Substitutions in a minibinder against a Streptomyces SH3b domain-containing protein

The starting design is a 72-residue minibinder that rests its β-sheet and part of a helix against an SH3b domain-containing protein from Streptomyces.

Target sequence: MALTVALAGSGVVATTGTAQAAAKGCYVTASSAKLRSKPATSSTAVGIAYKNNRCSEKDVVIRGSHFWYKVKMTTGNAKGKTGWIREDLLHTSADDVGTCTPPC

Starting design: SEILVPLKIILGNKIALILLYKDGTVEVRWSDGSKSYPFDKKNPKSFKDLPDSDKDIIEKQIKELKKEYGLQ

Computed backbone of the complex, before any changes:
């Protein structure tokens, strides 16, 4: 019955049929993302997270035209580290709710 | 407290970021770096000074967001 487990692939069939790629919550979407000491690209990197590493959102600020998220990594080699990552390197809960452009 | 959800609002040439926290508190952060606290009487000035239309939009979105996440 090894073929049944692999071919029945209940995880494979359900995953391919229902998984649209849009997982919810906080995770890295770029190949890599530096965790920064401050919400600025000029600040010291305190760690590096990688694509699909998950996170906990601790804070968010606006700097210029970019949002910066203070995150604590919950998976990957940077697990347990906290730092600032620019929003274009992440999927966050903000992406789950969308943007209000009035009228809304 | 931990952020439950941020919500971005585009208000012409400025951006408001509503932060709803898991404990039900709300903070609004602005693209100029300022902060507003629409339900905290200790910090009313920055929210009070906004145009009424901006305040109405923000208050409506906060209400709807709290309802969506089961907070009141």
């Amino acid at each position: 019955m090894a073929l049944t487990v692999a071919l029945a692939g209940s995880g494979v069939v359900a995953t391919t049929g229902t998984a649209q790629a849009a997982a919810k919550g906080c995770y890295v979407t770029a190949s890599s993302a530096k965790l920064r000491s401050k919400p600025a690209t000029s600040s010291t990197a305190v760690g590096i997270a990688y694509k699909n590493n998950r996170c906990s959102e601790k804070d968010v600020v606006i700097r210029g035209s970019h949002f910066w998220y203070k995150v604590k990594m919950t998976t990957g080699n940077a697990k347990g580290k906290t730092g600032w990552i620019r929003e274009d390197l992440l999927h966050t809960s903000a992406d789950d709710v969308g943007t209000c452009t009035p009228p809304c | 407290s931990e952020i439950l959800v941020p919500l971005k609002i585009i208000l012409g040439n400025k951006i408001a970021l509503i932060l709803l926290y898991k404990d039900g508190t709300v903070e609004v952060r602005w693209s100029d770096g300022s902060k507003s606290y629409p339900f905290d009487k200790k910090n009313p000035k920055s929210f009070k000074d906004l145009p009424d239309s901006d305040k109405d939009i923000i208050e409506k979105q906060i209400k709807e967001l709290k309802k969506e996440y089961g907070l009141q």

All structures and binding outcomes described here are computed, and none is measured.

The binder's first strand pairs with a target loop, with Lys8 and Ile10 making backbone hydrogen bonds to target Cys100. Binder Ile15, Leu17 and Leu19 cover a hydrophobic patch formed by target Val60, Ile62 and Phe67. Nearby, binder Glu2 and Arg29 form salt bridges with target Lys58 and Asp59, respectively, while the binder's helix lies along the target's C-terminal stretch. Each variant is made from the best design so far, the incumbent, and compared with it.

1. Gln61→Val weakens the modelled interaction. In the starting design, this helix glutamine rests against target Cys100. Valine is shorter, has no side-chain hydrogen-bonding groups and is less suited to a helix. Any of these could matter, but the variant cannot be placed reliably on the target, so the cause stays open.

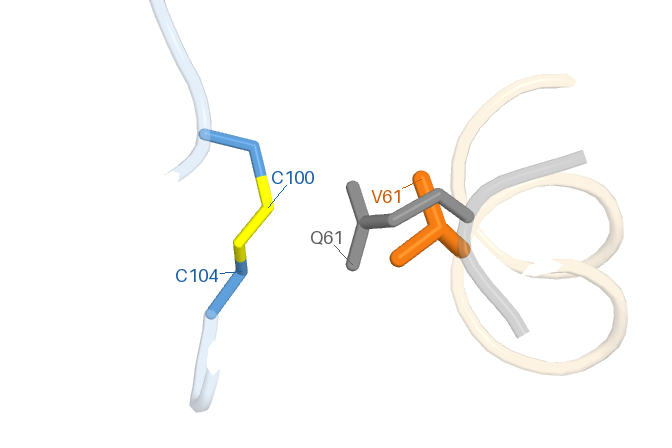
Gln61→Val, with the old side chain in gray, the new one in orange and target Cys100 and Cys104 in blue. These views use one predicted model apiece and draw its polar contacts as dashes; the discussion ignores those that don't recur across predictions.

2. With Leu17→Asn, the modelled interaction gets much weaker. The leucine, on the second strand, lies against target Val60, Ile62 and Phe67. No dependable pose emerges for the variant, but a polar amide is probably a poor partner for these nonpolar side chains. The starting design remains the incumbent.

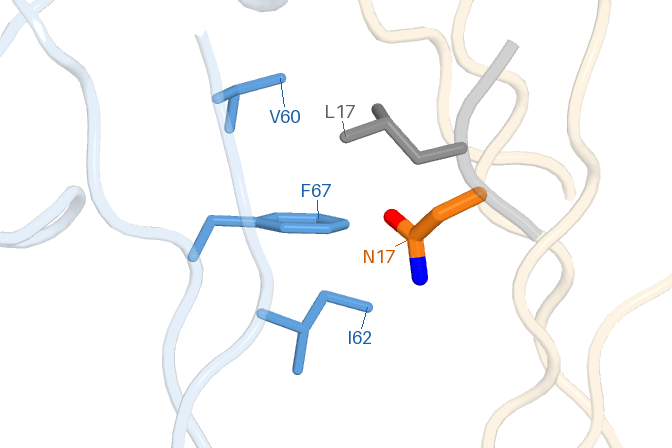
Leu17→Asn beside target Val60, Ile62 and Phe67.

3. Ile3→Phe and Gly33→Asn together strengthen the modelled interaction, and both are carried forward. In the binder's N-terminal loop, isoleucine touches target Lys58 and Asp59, and the broader phenyl ring extends that contact to Glu57, Val60 and Tyr69. Binder position 33, on the fourth strand, has no lasting target contact before or after. The ring is thus the likelier contributor, though neither substitution is tested alone.

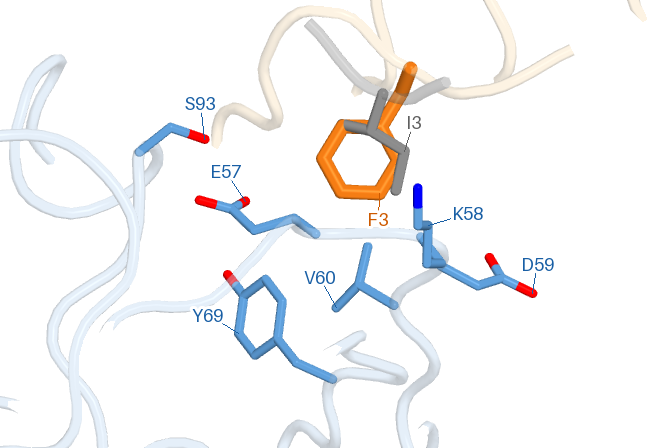
Ile3→Phe with target Glu57, Lys58, Asp59, Val60 and Tyr69.

4. Pairing Pro6→Val with Lys42→Asn makes the modelled interaction stronger, giving a new incumbent. On the first strand, valine keeps proline's contacts with target Tyr69 and Ala94 and adds a backbone hydrogen bond to Ser93, plausibly because it has the amide hydrogen that proline lacks. Binder Phe3 also gains a backbone hydrogen bond with target Glu57, and binder Leu7 meets target Val97. Loop position 42 stays off the interface, but its share cannot be separated out.

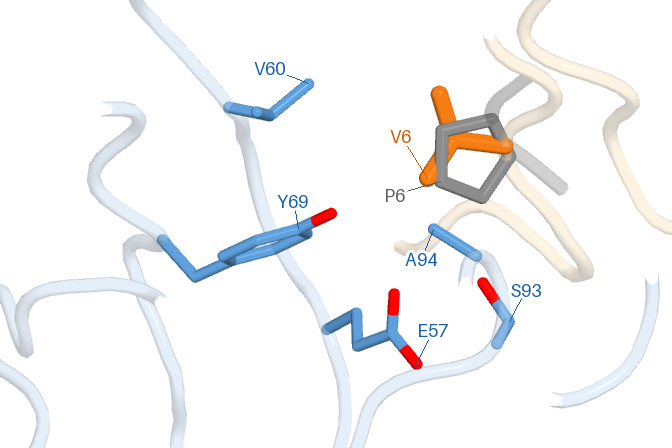
Pro6→Val near target Tyr69, Ser93 and Ala94.

5. Val6→Trp with Ser36→Tyr leaves the modelled interaction far weaker. The indole reaches target Val60 and Phe67, but the hydrogen bond to Ser93 disappears. Binder Phe3 also loses its bond to target Glu57 and its packing against Asp59 and Val60, which suggests that tryptophan crowds it. Binder position 36 does not engage the target, although it could affect the fold.

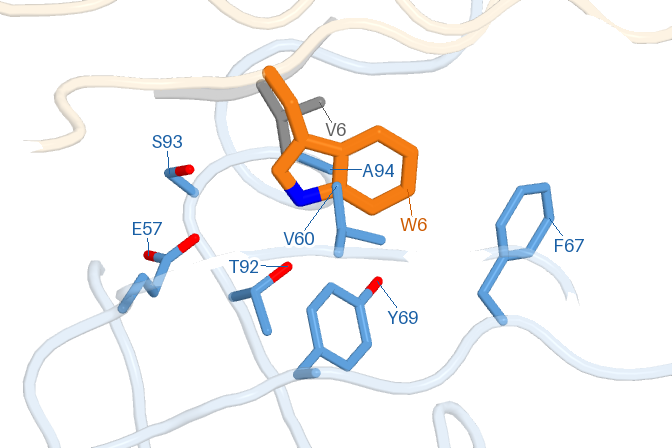
Val6→Trp among target Val60, Phe67, Tyr69, Ser93 and Ala94.

6. After Leu7→Phe, the modelled interaction is much weaker. Leucine touches target Val97, and the ring adds Gly98 and Cys100. Meanwhile, binder Gln61 parts from target Cys100, and binder Phe3 from target Tyr69. The larger side chain may win its new contacts by disturbing the surrounding fit.

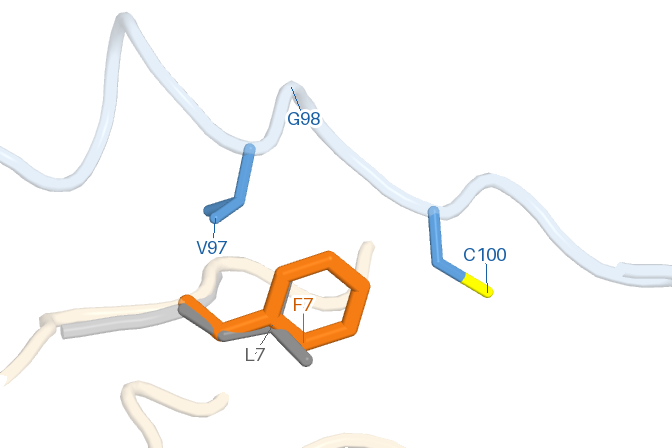
Leu7→Phe alongside target Val97, Gly98 and Cys100.

7. Val6→Pro and Lys8→Pro sharply weaken the modelled interaction. Position 6 loses its hydrogen bond to target Ser93. Position 8 still touches target Phe67 but gives up packing with Thr99, a salt bridge with Glu87 and the backbone bond with Cys100, and the binder shifts on the target. Proline cannot donate a backbone hydrogen bond, so it probably suits this pairing strand poorly.

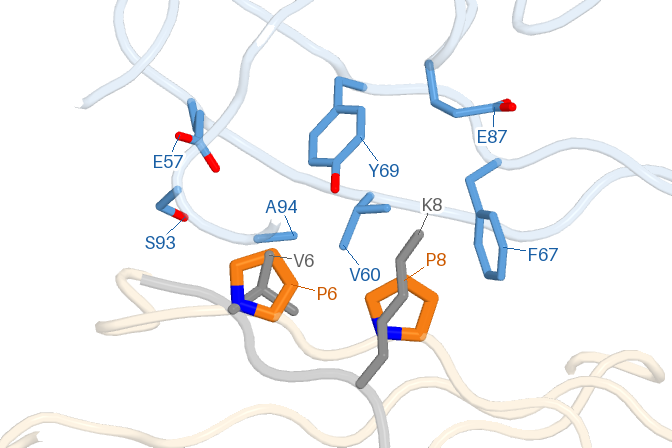
Val6→Pro and Lys8→Pro with target Phe67, Tyr69, Glu87, Ser93 and Ala94.

8. Ile10→Lys leaves the modelled interaction about the same, and the incumbent stays. Lysine loses contact with target Thr101 but preserves the packing against Thr99 and the backbone hydrogen bond with Cys100. The main chain seems to matter most here, and lysine's methylene groups may stand in for part of the isoleucine.

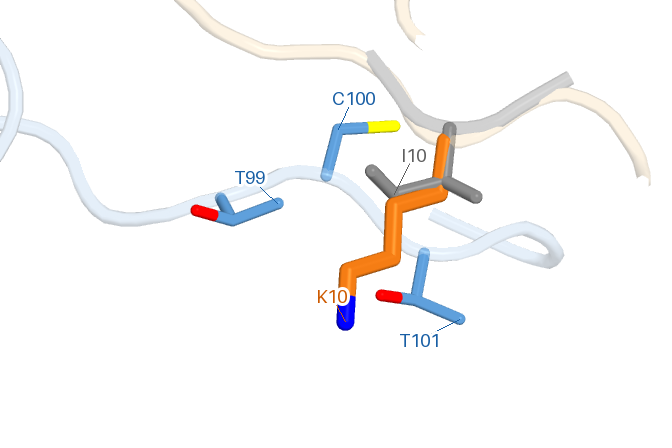
Ile10→Lys next to target Thr99, Cys100 and Thr101.

9. The helix substitutions Gln61→Trp and Glu68→Trp give a much weaker modelled interaction. Beforehand, Gln61 lies against target Cys100 and Glu68 only grazes target Val97. Two bulky rings may be hard to accommodate, but the variant's placement is too uncertain to show what either does.

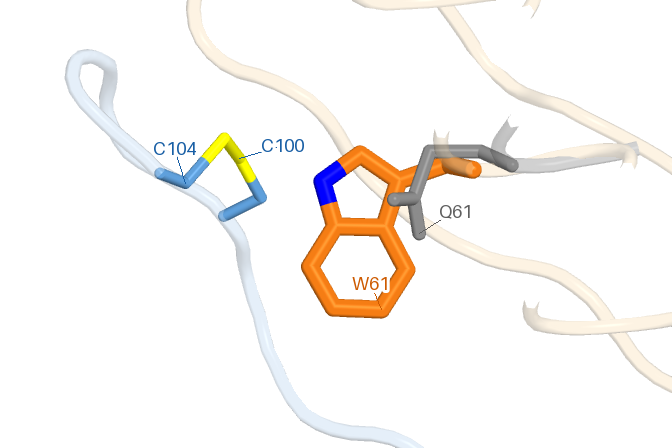
Gln61→Trp with target Cys100 and Cys104.

10. When Val6→Ile is combined with Ser36→Pro, the modelled interaction weakens greatly. Isoleucine keeps contact with target Ala94 but loses Tyr69 and the hydrogen bond to Ser93, and binder Phe3 loses its bond to target Glu57. Position 36 has no stable target contact, yet a proline in the fourth strand could distort the binder's sheet. The loss therefore cannot be assigned to isoleucine alone.

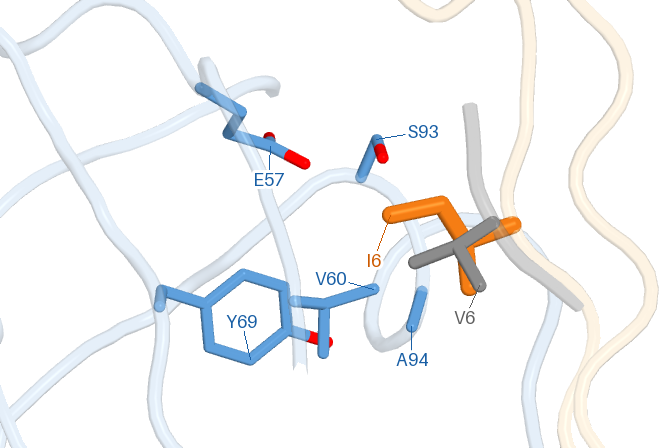
Val6→Ile near target Glu57, Tyr69, Ser93 and Ala94.

11. Val6→Met plus Leu17→Pro makes the modelled interaction far weaker. Methionine retains the bond to target Ser93 and the contact with Tyr69, trading Ala94 for Val60 and Phe67. Proline at 17 touches only target Phe67, losing leucine's hold on Val60 and Ile62. Poorer coverage and a disturbed strand are plausible causes, in keeping with Leu17→Asn, though methionine may contribute.

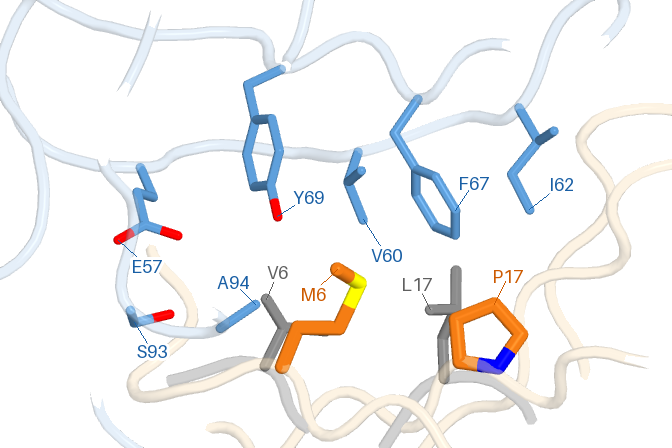
Val6→Met and Leu17→Pro with target Val60, Ile62, Phe67, Tyr69 and Ser93.

12. Arg29→Lys strengthens the modelled interaction and joins the incumbent. On the third strand, both residues form a salt bridge with target Asp59 and a hydrogen bond to the backbone of Val60, so the local contacts do not explain the gain. Small adjustments elsewhere may help: binder Glu2 gains a hydrogen bond to target Ser56, and binder Ile15 reaches target Ile62.

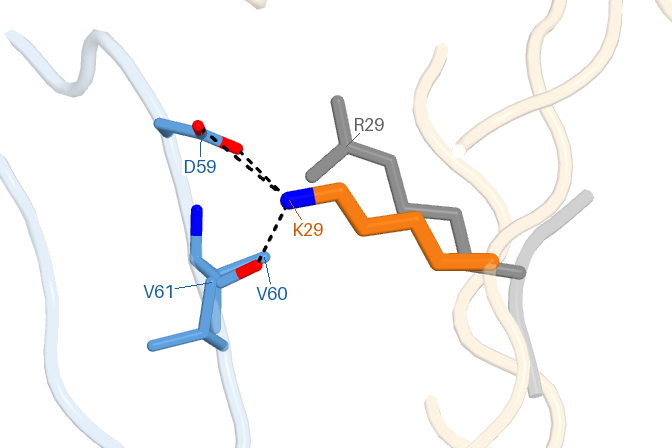
Arg29→Lys beside target Asp59, Val60 and Val61.

13. With Pro51→Ser, the modelled interaction is essentially unchanged. Neither residue keeps up any contact with the target from this binder loop, which probably explains why swapping a rigid ring for a small polar group matters so little. Proline is retained.

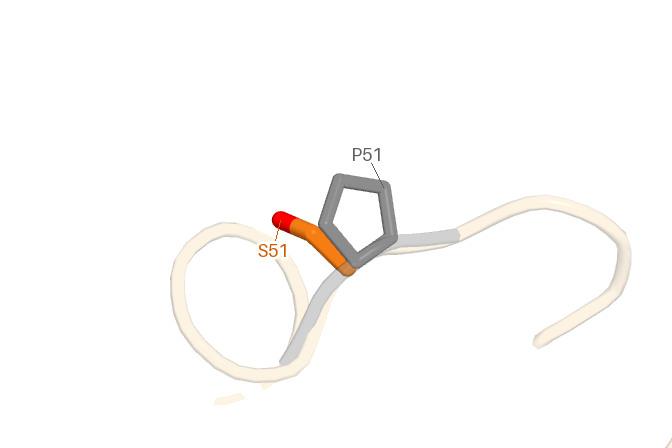
Pro51→Ser, with no target residue close enough to be drawn.

14. Val5→Ala and Lys63→Glu make little difference to the modelled interaction, and neither is kept. On the first strand, valine sits against target Ser93 and Val97, which alanine only brushes. Binder Leu65 now meets target Val97, perhaps compensating. The charge reversal at helix position 63 has no regular partner on the target.

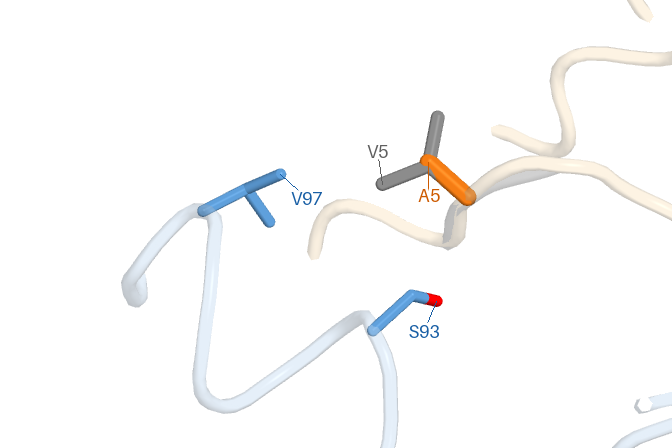
Val5→Ala, from the paired variant, with target Ser93 and Val97.

15. Val5→Ala alone also holds the modelled interaction about level. Again alanine skims target Ser93 and Val97, and binder Leu65 picks up contact with the latter. This suggests that valine's extra bulk is dispensable and that Lys63→Glu is not masking a loss in the previous variant. The incumbent keeps Val5.

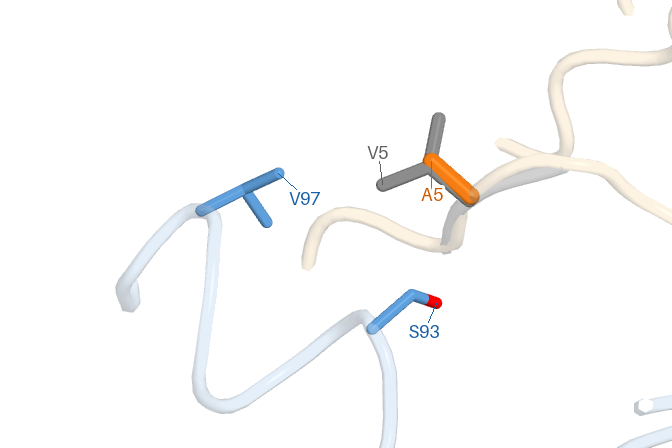
Val5→Ala on its own, with target Ser93 and Val97.

16. With Lys8→Tyr and Ile15→Trp, the modelled interaction becomes much weaker. Tyrosine keeps the packing with target Phe67 and Thr99 and the backbone bond with Cys100, but cannot replace the salt bridge to Glu87. Tryptophan, on the second strand, adds target Ser65 and His66 to Ile62 and Phe67, while binder Phe3 loses its bond to target Glu57. The lost charge, the added bulk or both could be responsible.

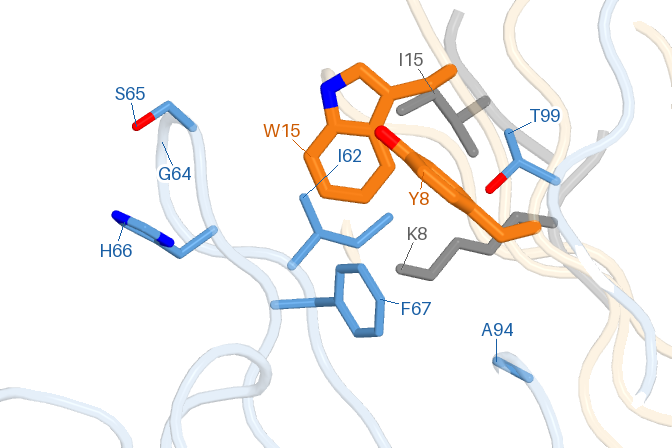
Lys8→Tyr and Ile15→Trp among target Ile62, Ser65, His66, Phe67 and Thr99.

17. Lys29→Met yields a stronger modelled interaction and is carried forward. The salt bridge with target Asp59 and the hydrogen bond to Val60 give way to packing along Val60, Val61 and Ile62. Binder Asn33 also gains a hydrogen bond to the backbone of target Ile62, although Phe3 and Val6 lose touch with target Tyr69. A flexible nonpolar chain appears to suit this hydrophobic strand better than a charged group, which is costly to remove from water.

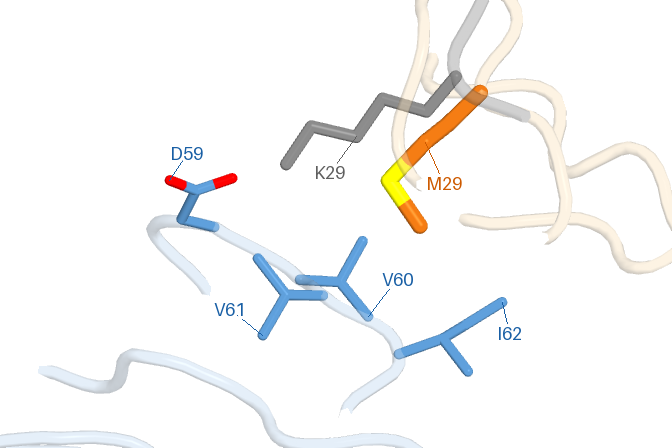
Lys29→Met alongside target Asp59, Val60, Val61 and Ile62.

18. Leu17→Gln greatly weakens the modelled interaction. In the incumbent, leucine covers target Val60 and Phe67, whereas the variant has no trustworthy pose from which to read contacts. Glutamine is longer than asparagine and also fares badly, pointing to polarity as a problem at this position.

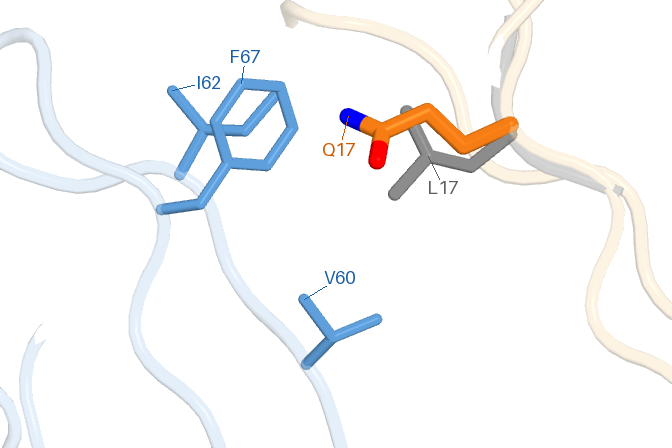
Leu17→Gln, laid onto the earlier design's pose, with target Val60, Ile62 and Phe67.

19. Ile9→Phe results in a far weaker modelled interaction, so the incumbent stands. Both first-strand residues touch target Cys100 and Pro102, and the differences lie elsewhere. Binder Leu11 gains contact with target Pro102, but binder Gln61 and Tyr69 lose their packing against target Cys100 and Val97, respectively, and Phe3 loses its bond to target Glu57. The ring may be nudging the binder's helix away from the target.

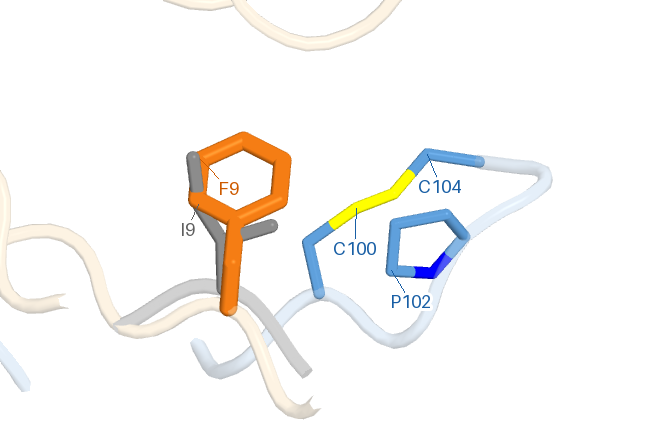
Ile9→Phe next to target Cys100, Pro102 and Cys104.

The best design overall is variant 17, which carries Ile3→Phe, Pro6→Val, Arg29→Met, Gly33→Asn and Lys42→Asn. Its modelled interaction is far stronger than that of the starting design, and its interface is predicted with confidence.

Final design: SEFLVVLKIILGNKIALILLYKDGTVEVMWSDNSKSYPFDKNNPKSFKDLPDSDKDIIEKQIKELKKEYGLQ

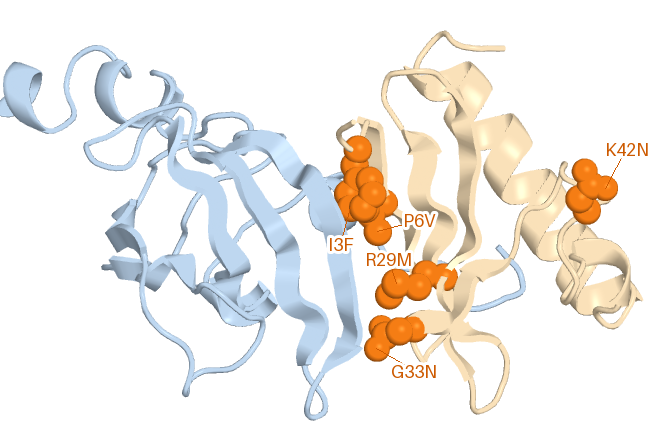
The final complex, with the target in pale blue, the binder in pale orange and the side chains that differ from the start as orange spheres.

Against this target, the predictions favor a binder that combines backbone hydrogen bonding with well-fitted hydrophobic side chains. The main backbone links run from binder Phe3 to target Glu57, from Val6 to target Ser93, and from Lys8 and Ile10 to target Cys100. An aromatic ring at binder position 3 and valine at 6 are favored, though each arrives with a second substitution. Lysine at 8 also offers a charge to target Glu87.

Over the patch formed by target Val60, Val61, Ile62 and Phe67, the predictions favor leucine at binder position 17 and methionine at 29, with Ile15, Leu19 and a hydrogen-bonding Asn33 alongside. Facing the target's C-terminal stretch, they favor keeping the binder's aliphatic Leu7 and Ile9 and its polar Gln61. Binder positions 5, 10, 51 and 63 tolerate the substitutions tried.

The predictions argue against polar residues at binder position 17 and phenylalanine at 7 or 9. Less directly, the paired variants argue against adding prolines to the strands or large aromatics at 6, 8, 15, 61 and 68. A larger side chain often touches more of the target, but predicted binding seems to benefit only when the surrounding backbone bonds and packing largely survive.